Researcher: A protein surface mixes oily, polar and charged groups, and a binder has to cover the oily ones while replacing the water it strips from the rest. We face that problem on the C-type lectin domain of mouse killer cell lectin-like receptor subfamily B member 1B, allele B. Our binder is a nanobody, numbered sequentially along its chain rather than by an antibody scheme.

The target is: HRDKCFHVSQVSNTWKECRIDCDKKGATLLLIQDQEELRFLLDSIKEKYNSFWIGLSYTLTDMNWKWINGTAFNSDVLKITGVTENGSCAAISGEKVTSEGCSSDNRWICQ

The starting nanobody is: QVQLQESGGGLVQAGGSLRLSCAASGNTSGFRNVGWYRQAPGKEREFVAAISYRGETAYADSVKGRFTISRDNAKNTVYLQMNSLKPEDTAVYYCASGNLDYWGQGTQVTVSS

This is the structural model for those sequences.
Amino acid sequence: HRDKCFHVSQVSNTWKECRIDCDKKGATLLLIQDQEELRFLLDSIKEKYNSFWIGLSYTLTDMNWKWINGTAFNSDVLKITGVTENGSCAAISGEKVTSEGCSSDNRWICQ
Amino acid sequence: QVQLQESGGGLVQAGGSLRLSCAASGNTSGFRNVGWYRQAPGKEREFVAAISYRGETAYADSVKGRFTISRDNAKNTVYLQMNSLKPEDTAVYYCASGNLDYWGQGTQVTVSS
């Protein structure tokens, strides 16, 4: 998105480890504002078949997804597909934002 | 979309018990993770308890040990068993699901001292 730089990993790890890696680099896991930004990101990413962790996770206590910057997820502007359970994390997969278990291995995007 | 209806509220003396129900109808595919919230007059709506489709539970500290959330997936219903009620529990209790997109109309719980 406009003047936004991001780095796509070449390896895979769990969501927590990917967040730690971004933090070590002075970056954060990707934040997506809405469907328009998602579409722009998808057009920029050449490897559309892969799954990539983003900075969004779910806890039962919040009963909602929350971005790692503390902002609550807004389903009016961005859609998440798949089953949401306690301990779910969000990834870009199949050109969509999808729910997956946080212990799965995915590549990731830092920003 | 899913429609949520609470029941089981009422007037009870302190130390008493009530059981709230949240029944889902319509498109129940959105009735997976379900929570109870409450709102007393002049206060913000606050989290009480939640249960995942698989049965994992979470509770606010103020109700732990007194309230129990459970579910019957065959009936698309979630329950809140409220024991050892205190006047501070007086509120309208709301059922919510769908990442807080869907809310019931609420049921009044009044705990008299």

Modeller: Every structure and outcome here is computed, and none is measured at the bench. The starting design is the current lead, though the prediction cannot place it reliably on the target.

Researcher: The first round mutates the binder with Asn33→Gln in CDR1, plus Tyr53→Met and Glu56→Asn in CDR2. Does that undermine the current lead?

Modeller: Yes, it is predicted to bind worse. The set lengthens an amide, removes an aromatic ring and drops a negative charge. Neither design has a trustworthy pose, so contacts cannot explain the loss.

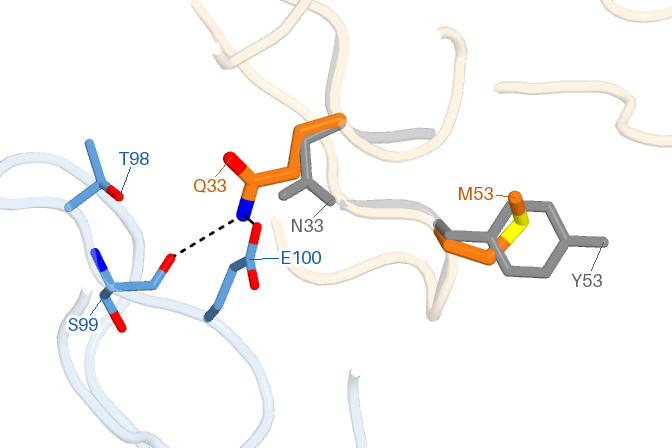
Asn33→Gln and Tyr53→Met near target Thr98, Ser99 and Glu100, with the old binder laid onto the new pose, old side chains gray, new ones orange and target residues blue. Each close-up shows one of several predicted models, with close polar atoms joined by dashes; only those that persist from model to model count as bonds in the text.

Researcher: Does Glu56→Arg on its own cost us anything?

Modeller: Yes, predicted binding is lost. Reversing this CDR2 charge leaves the nanobody's position just as uncertain, with no identifiable partner for the arginine.

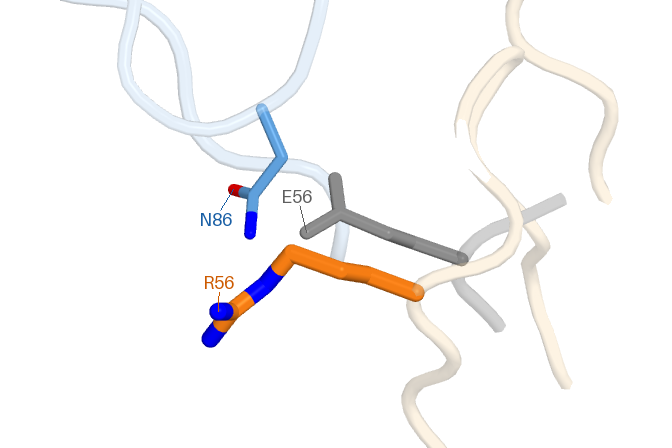
Glu56→Arg with target Asn86.

Researcher: Quick check on Asn99→Leu with Leu100→Val, both in CDR3: gain, loss or wash?

Modeller: A predicted wash, although a pose does emerge. The binder's Leu99 rests against target Asn64, Trp65 and Phe73, and its Val100 against target Met63. These are plausible neighbours for oily side chains, but they bring no clear advantage, so we keep the starting design.

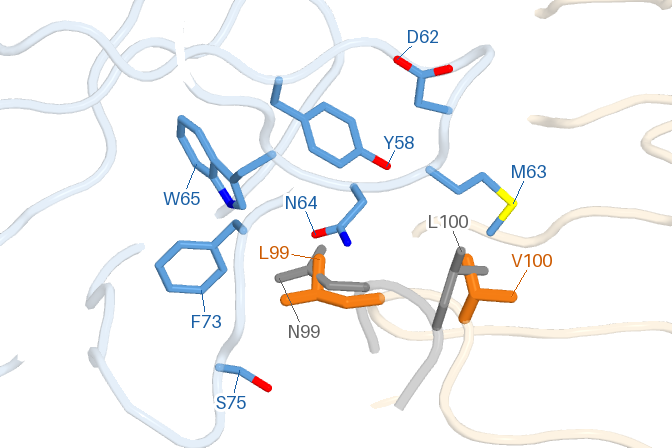
Asn99→Leu and Leu100→Val with target Met63, Asn64, Trp65 and Phe73.

Researcher: Assess whether Ser52→Tyr in CDR2 with Asp101→Thr in CDR3 damages binding.

Modeller: It does in the prediction. A small hydroxyl side chain becomes a bulky ring and an acid becomes neutral. With no settled pose, I cannot say which matters.

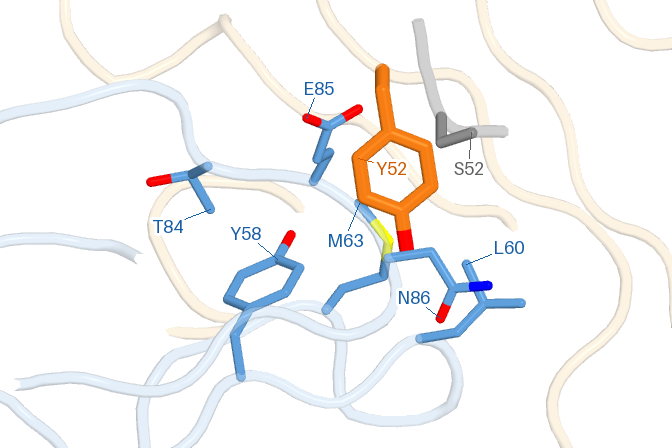
Ser52→Tyr with target Tyr58, Leu60, Glu85 and Asn86.

Researcher: Is Ala58→Gln worth synthesizing if I want tighter binding?

Modeller: No, it is expected to bind worse. This CDR2 mutation replaces a methyl group with a longer, polar arm, and there are no dependable contacts to show why that hurts.

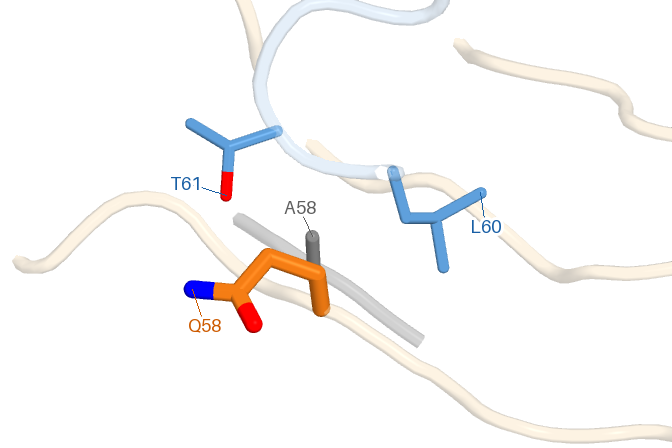
Ala58→Gln with target Leu60 and Thr61.

Researcher: Do Gly35→Val in CDR1 and Ser52→Phe in CDR2 set the current lead back?

Modeller: Yes, modelled binding weakens. Both add hydrophobic bulk, which generally helps only where there is room and a matching surface. The docking stays too uncertain to judge either.

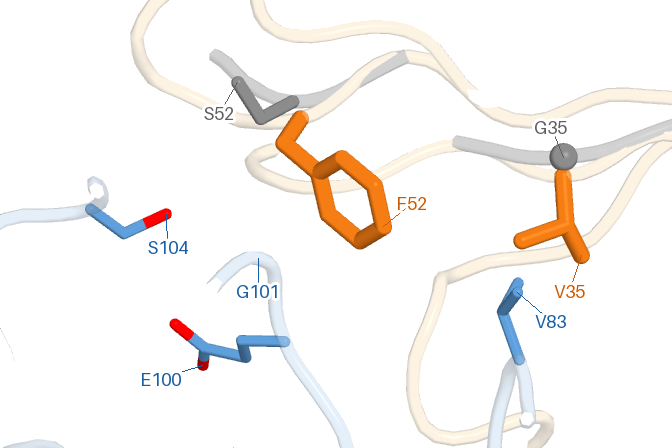
Ser52→Phe and Gly35→Val near target Val83, Glu100, Gly101 and Ser104, with the old binder laid onto the new pose.

Researcher: Is there a price for Asn33→Arg alone?

Modeller: Yes, predicted binding drops. A long, positive side chain at this CDR1 position does not settle the nanobody on the target, and the reason is unresolved.

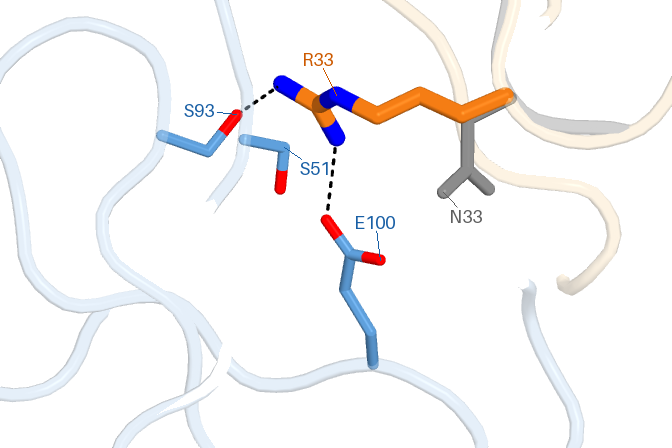
Asn33→Arg near target Ser51, Ser93 and Glu100, with the old binder laid onto the new pose.

Researcher: Gain, loss or wash for Arg54→Asp and Glu56→Asn in CDR2, with Leu100→Gly in CDR3?

Modeller: A computed loss. One charge reverses, another disappears and an oily side chain is removed. No reliable pose forms, so I cannot divide the blame.

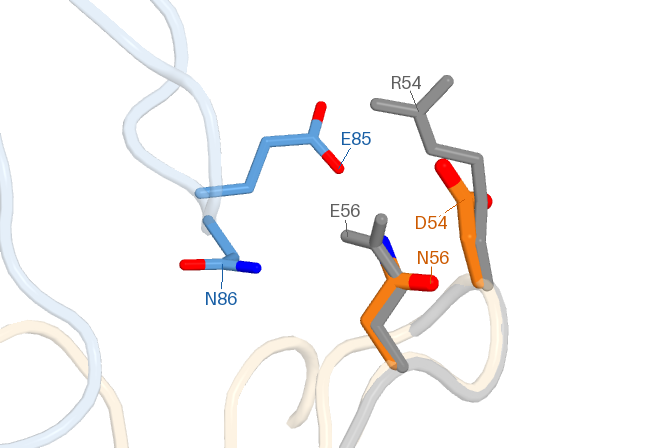
Arg54→Asp and Glu56→Asn near target Glu85 and Asn86, with the old binder laid onto the new pose.

Researcher: Assess whether Gly35→Asp in CDR1 with Leu100→Phe in CDR3 harms binding.

Modeller: It does; predicted binding suffers. A charge appears where there was no side chain, and a ring replaces a branched chain. Again, no credible interface explains the result.

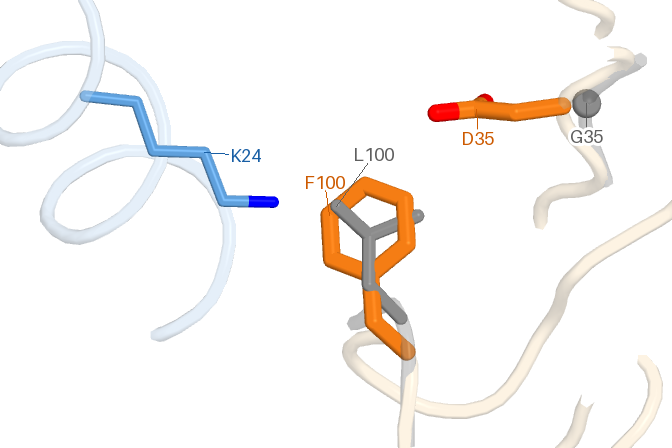
Leu100→Phe and Gly35→Asp with target Lys24, the old binder laid onto the new pose.

Researcher: Would Arg32→His in CDR1 with Ser52→Val in CDR2 be worth making?

Modeller: No, the prediction is weaker binding. Histidine gives up arginine's reach and dependable charge, and valine loses serine's hydroxyl. The placement remains uncertain, so the starting design is still the current lead.

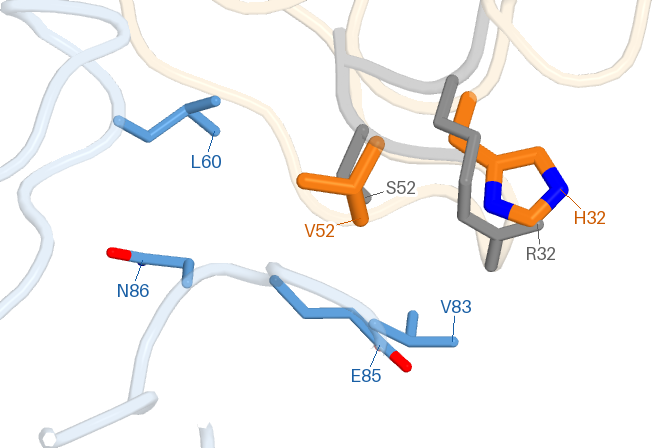
Ser52→Val and Arg32→His with target Leu60, Val83, Glu85 and Asn86.

Researcher: Does Asn33→Asp undermine the current lead?

Modeller: No, it improves on it in the prediction, and a defined pose appears. The binder's Asp33 hydrogen-bonds to target Tyr58 and to the backbone of target Asn86, while lying against Tyr58, Leu60 and Glu85 of the target.

Aspartate is nearly the same shape as asparagine, but its charged carboxylate is a stronger hydrogen-bond acceptor. I infer that these bonds outweigh repulsion from the nearby target Glu85. This variant becomes the current lead.

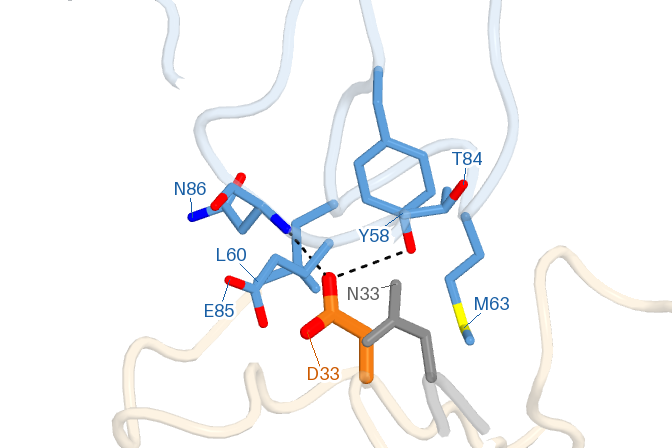
Asn33→Asp with target Tyr58, Leu60, Glu85 and Asn86.

Researcher: Does Leu100→Ile cost us anything on that background?

Modeller: Yes, predicted binding falls. In the current lead, Leu100 of CDR3 sits against target Met63, and with isoleucine the pose becomes unreliable. The two are equally large and similarly oily, but isoleucine branches closer to the backbone, so shape may matter. Valine also branches there and reached Met63 earlier, though in a different background, so I would not make that a rule.

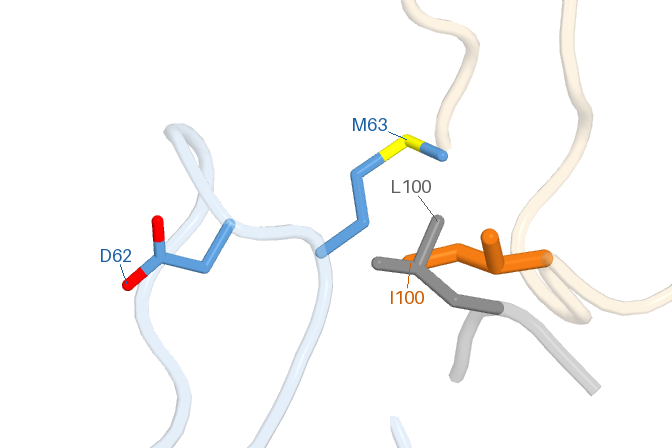
Leu100→Ile with target Asp62 and Met63.

Researcher: Quick check on Ser97→Lys with Asn99→Thr in CDR3: gain, loss or wash?

Modeller: A large predicted gain. The binder's Asn99 hydrogen-bonded to target Asn64 and leaned on Asn64 and Thr84. Thr99 gives up Asn64, keeps Thr84 and forms a backbone-to-backbone hydrogen bond with target Met63. Lys97 only grazes Met63, as the serine did. Over in CDR1, the binder's Arg32 gains contact with target Val83 and Glu85.

The pair may seat CDR3 better against the strand carrying Met63, but neither mutation can take the credit alone. Both carry forward into the current lead.

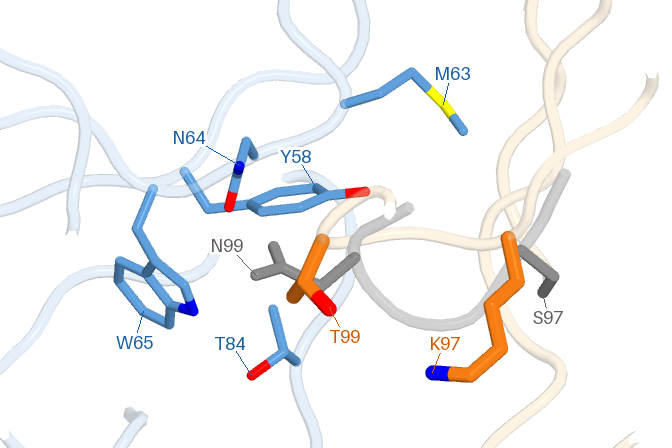
Asn99→Thr and Ser97→Lys with target Met63, Asn64 and Thr84.

Researcher: Assess whether Asp33→Thr damages binding.

Modeller: It does, and the predicted loss is large. Thr33 still touches target Tyr58, now meets Met63 and hydrogen-bonds with Glu85, but the aspartate's bonds to Tyr58 and the Asn86 backbone are gone.

The interface shifts around it. The backbones of binder Tyr53 and Gly98 bond to target Glu85 and Tyr58 respectively, and binder Thr99 reaches Tyr58. Meanwhile, binder Arg32 loses its salt bridge to Glu85, framework Tyr37 leaves Met63, and binder Ser52 leaves Leu60. I infer that the carboxylate holds the whole arrangement in register, which is worth more than removing its like-charge conflict.

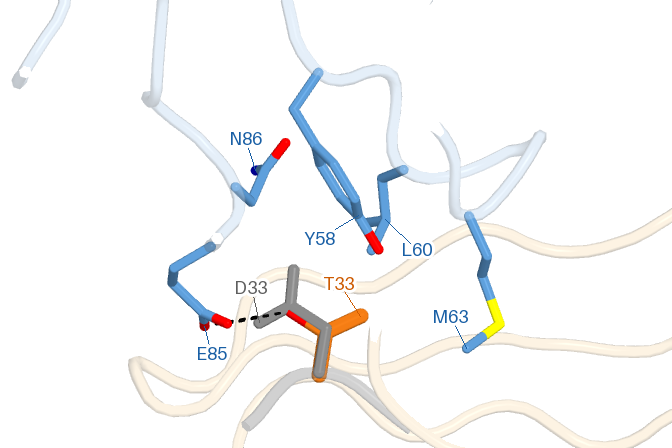
Asp33→Thr with target Tyr58, Leu60, Met63, Glu85 and Asn86.

Researcher: Is Ala96→Met with Gly98→Ile, both in CDR3, worth synthesizing?

Modeller: No, it is expected to bind far worse. In the current lead, binder Ala96 just brushes target Met63, and Gly98 brushes Tyr58 and Met63. With the larger residues, no dependable pose survives. Light contact need not mean empty space: the added bulk may crowd the interface, or the loop may need glycine's flexibility. The pair cannot distinguish these.

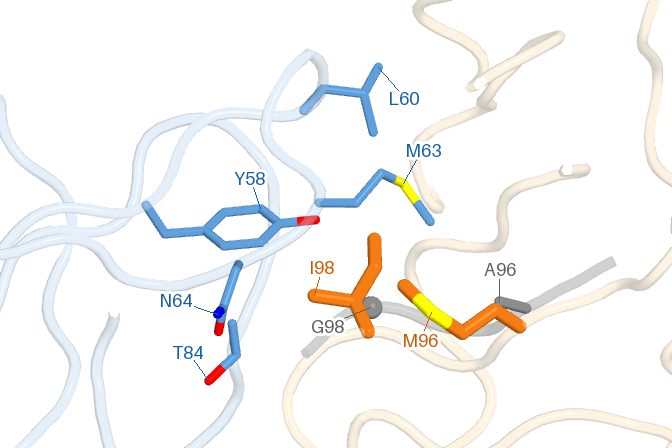
Gly98→Ile and Ala96→Met with target Tyr58, Leu60 and Met63.

Researcher: Does Glu56→Asp in CDR2 with Lys97→Ser in CDR3 undermine what the current lead does well?

Modeller: Yes, modelled binding declines. Locally, little changes: the shorter Asp56 still hydrogen-bonds to target Asn86, and Ser97 skims Met63 as the lysine did. However, binder Thr99 loses its backbone bond to target Met63. That bond arrived in the round that introduced Lys97, which hints that lysine supports the loop indirectly, but the mutation at 56 prevents a clean conclusion.

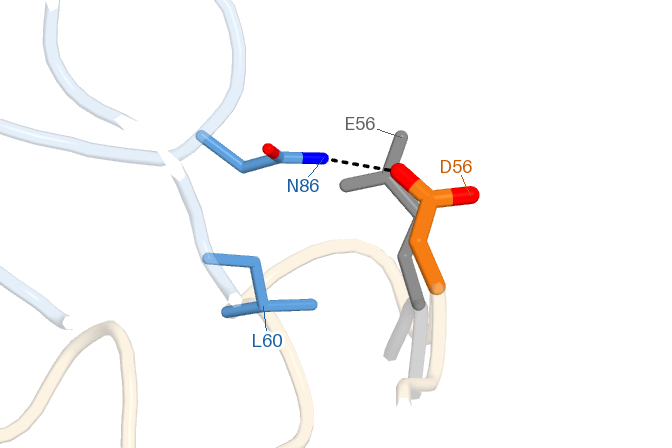
Glu56→Asp with target Leu60 and Asn86.

Researcher: Do Gly30→Asp in CDR1, Tyr53→Arg in CDR2 and Thr99→Leu in CDR3 cost us anything?

Modeller: No, they gain predicted binding. The binder's Tyr53 hardly reached target Glu85, whereas Arg53 forms a salt bridge with it. Leu99 keeps the backbone bond to target Met63 and the contact with Thr84, and adds packing against the ring of target Tyr58. Position 30 has no consistent target contact before or after.

Charge pairing and extra hydrophobic contact are both plausible causes, though neither is isolated. Notice that Leu99 met different target residues in its earlier, neutral round, so its role depends on the rest of the binder. All three mutations enter the current lead.

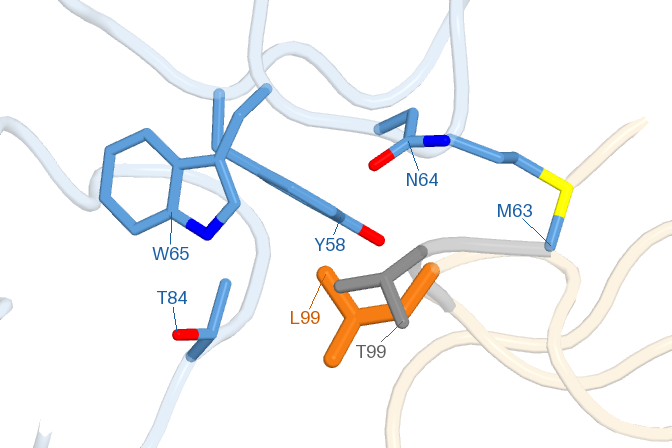
Thr99→Leu with target Tyr58, Met63 and Thr84.

Researcher: Gain, loss or wash for Ser52→Lys, Arg53→Tyr and Arg54→Lys, all in CDR2?

Modeller: A large predicted loss. In the current lead, binder Ser52 fits against target Leu60 and Asn86. Arg53 and Arg54 form salt bridges with target Glu85, and Arg54 also hydrogen-bonds to the Asn86 backbone. The variant cannot be placed with confidence.

Lysine may be too long for position 52, and at 54 it keeps the charge but lacks arginine's broad hydrogen-bonding head. Tyr53 was compatible with a defined pose in earlier leads, so it seems unlikely to be the sole cause.

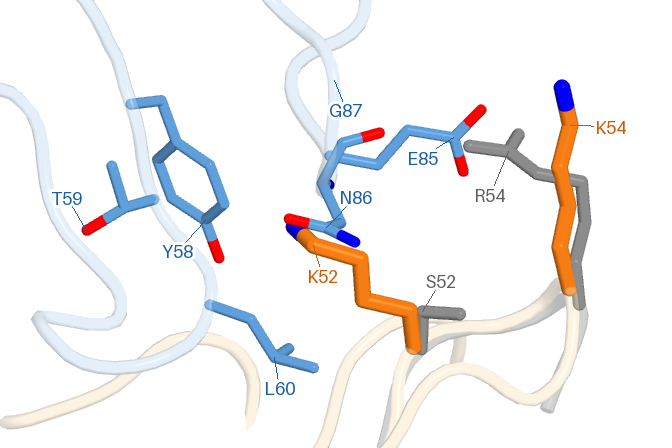
Ser52→Lys and Arg54→Lys near target Leu60, Glu85 and Asn86, with the variant laid onto the earlier design's pose.

Researcher: Which design is best overall?

Modeller: The one carrying Gly30→Asp, Asn33→Asp, Tyr53→Arg, Ser97→Lys and Asn99→Leu. It is predicted to bind far better than the start, with a confidently modelled interface.

Its sequence is: QVQLQESGGGLVQAGGSLRLSCAASGNTSDFRDVGWYRQAPGKEREFVAAISRRGETAYADSVKGRFTISRDNAKNTVYLQMNSLKPEDTAVYYCAKGLLDYWGQGTQVTVSS

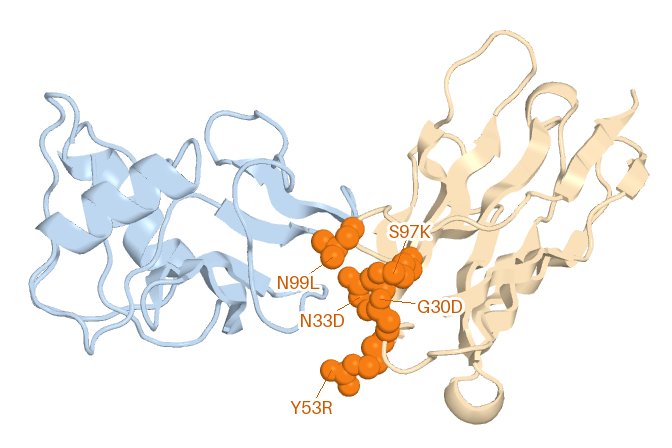
The whole final complex, with the target pale blue, the binder pale orange and side chains that differ from the start as orange spheres.

Researcher: So what does this target want from a binder?

Modeller: The predictions favor aspartate at binder position 33, accepting hydrogen bonds from target Tyr58 and the Asn86 backbone. That is the best-isolated lesson, since asparagine, arginine and threonine all fare worse there. The favored design surrounds target Glu85 with arginines at 32, 53 and 54, and offers Glu56 as a hydrogen-bond partner for target Asn86.

On the oily side, it lays binder Leu99 against target Tyr58 and Thr84, with its backbone bonded to Met63. Binder Leu100, Tyr37 and Ala50 cover Met63, while the small Ala50, Ser52 and Ala58 fit against target Leu60. Lys97 and Asp30 come along without separate evidence of their value.

The predictions disfavor glutamine at 58, arginine at 56 and isoleucine at 100. Variants enlarging 35, 52, or 96 and 98 also lose, though always with several mutations at once. Keep those positions small, and avoid removing Asp33 merely because it sits near another acid.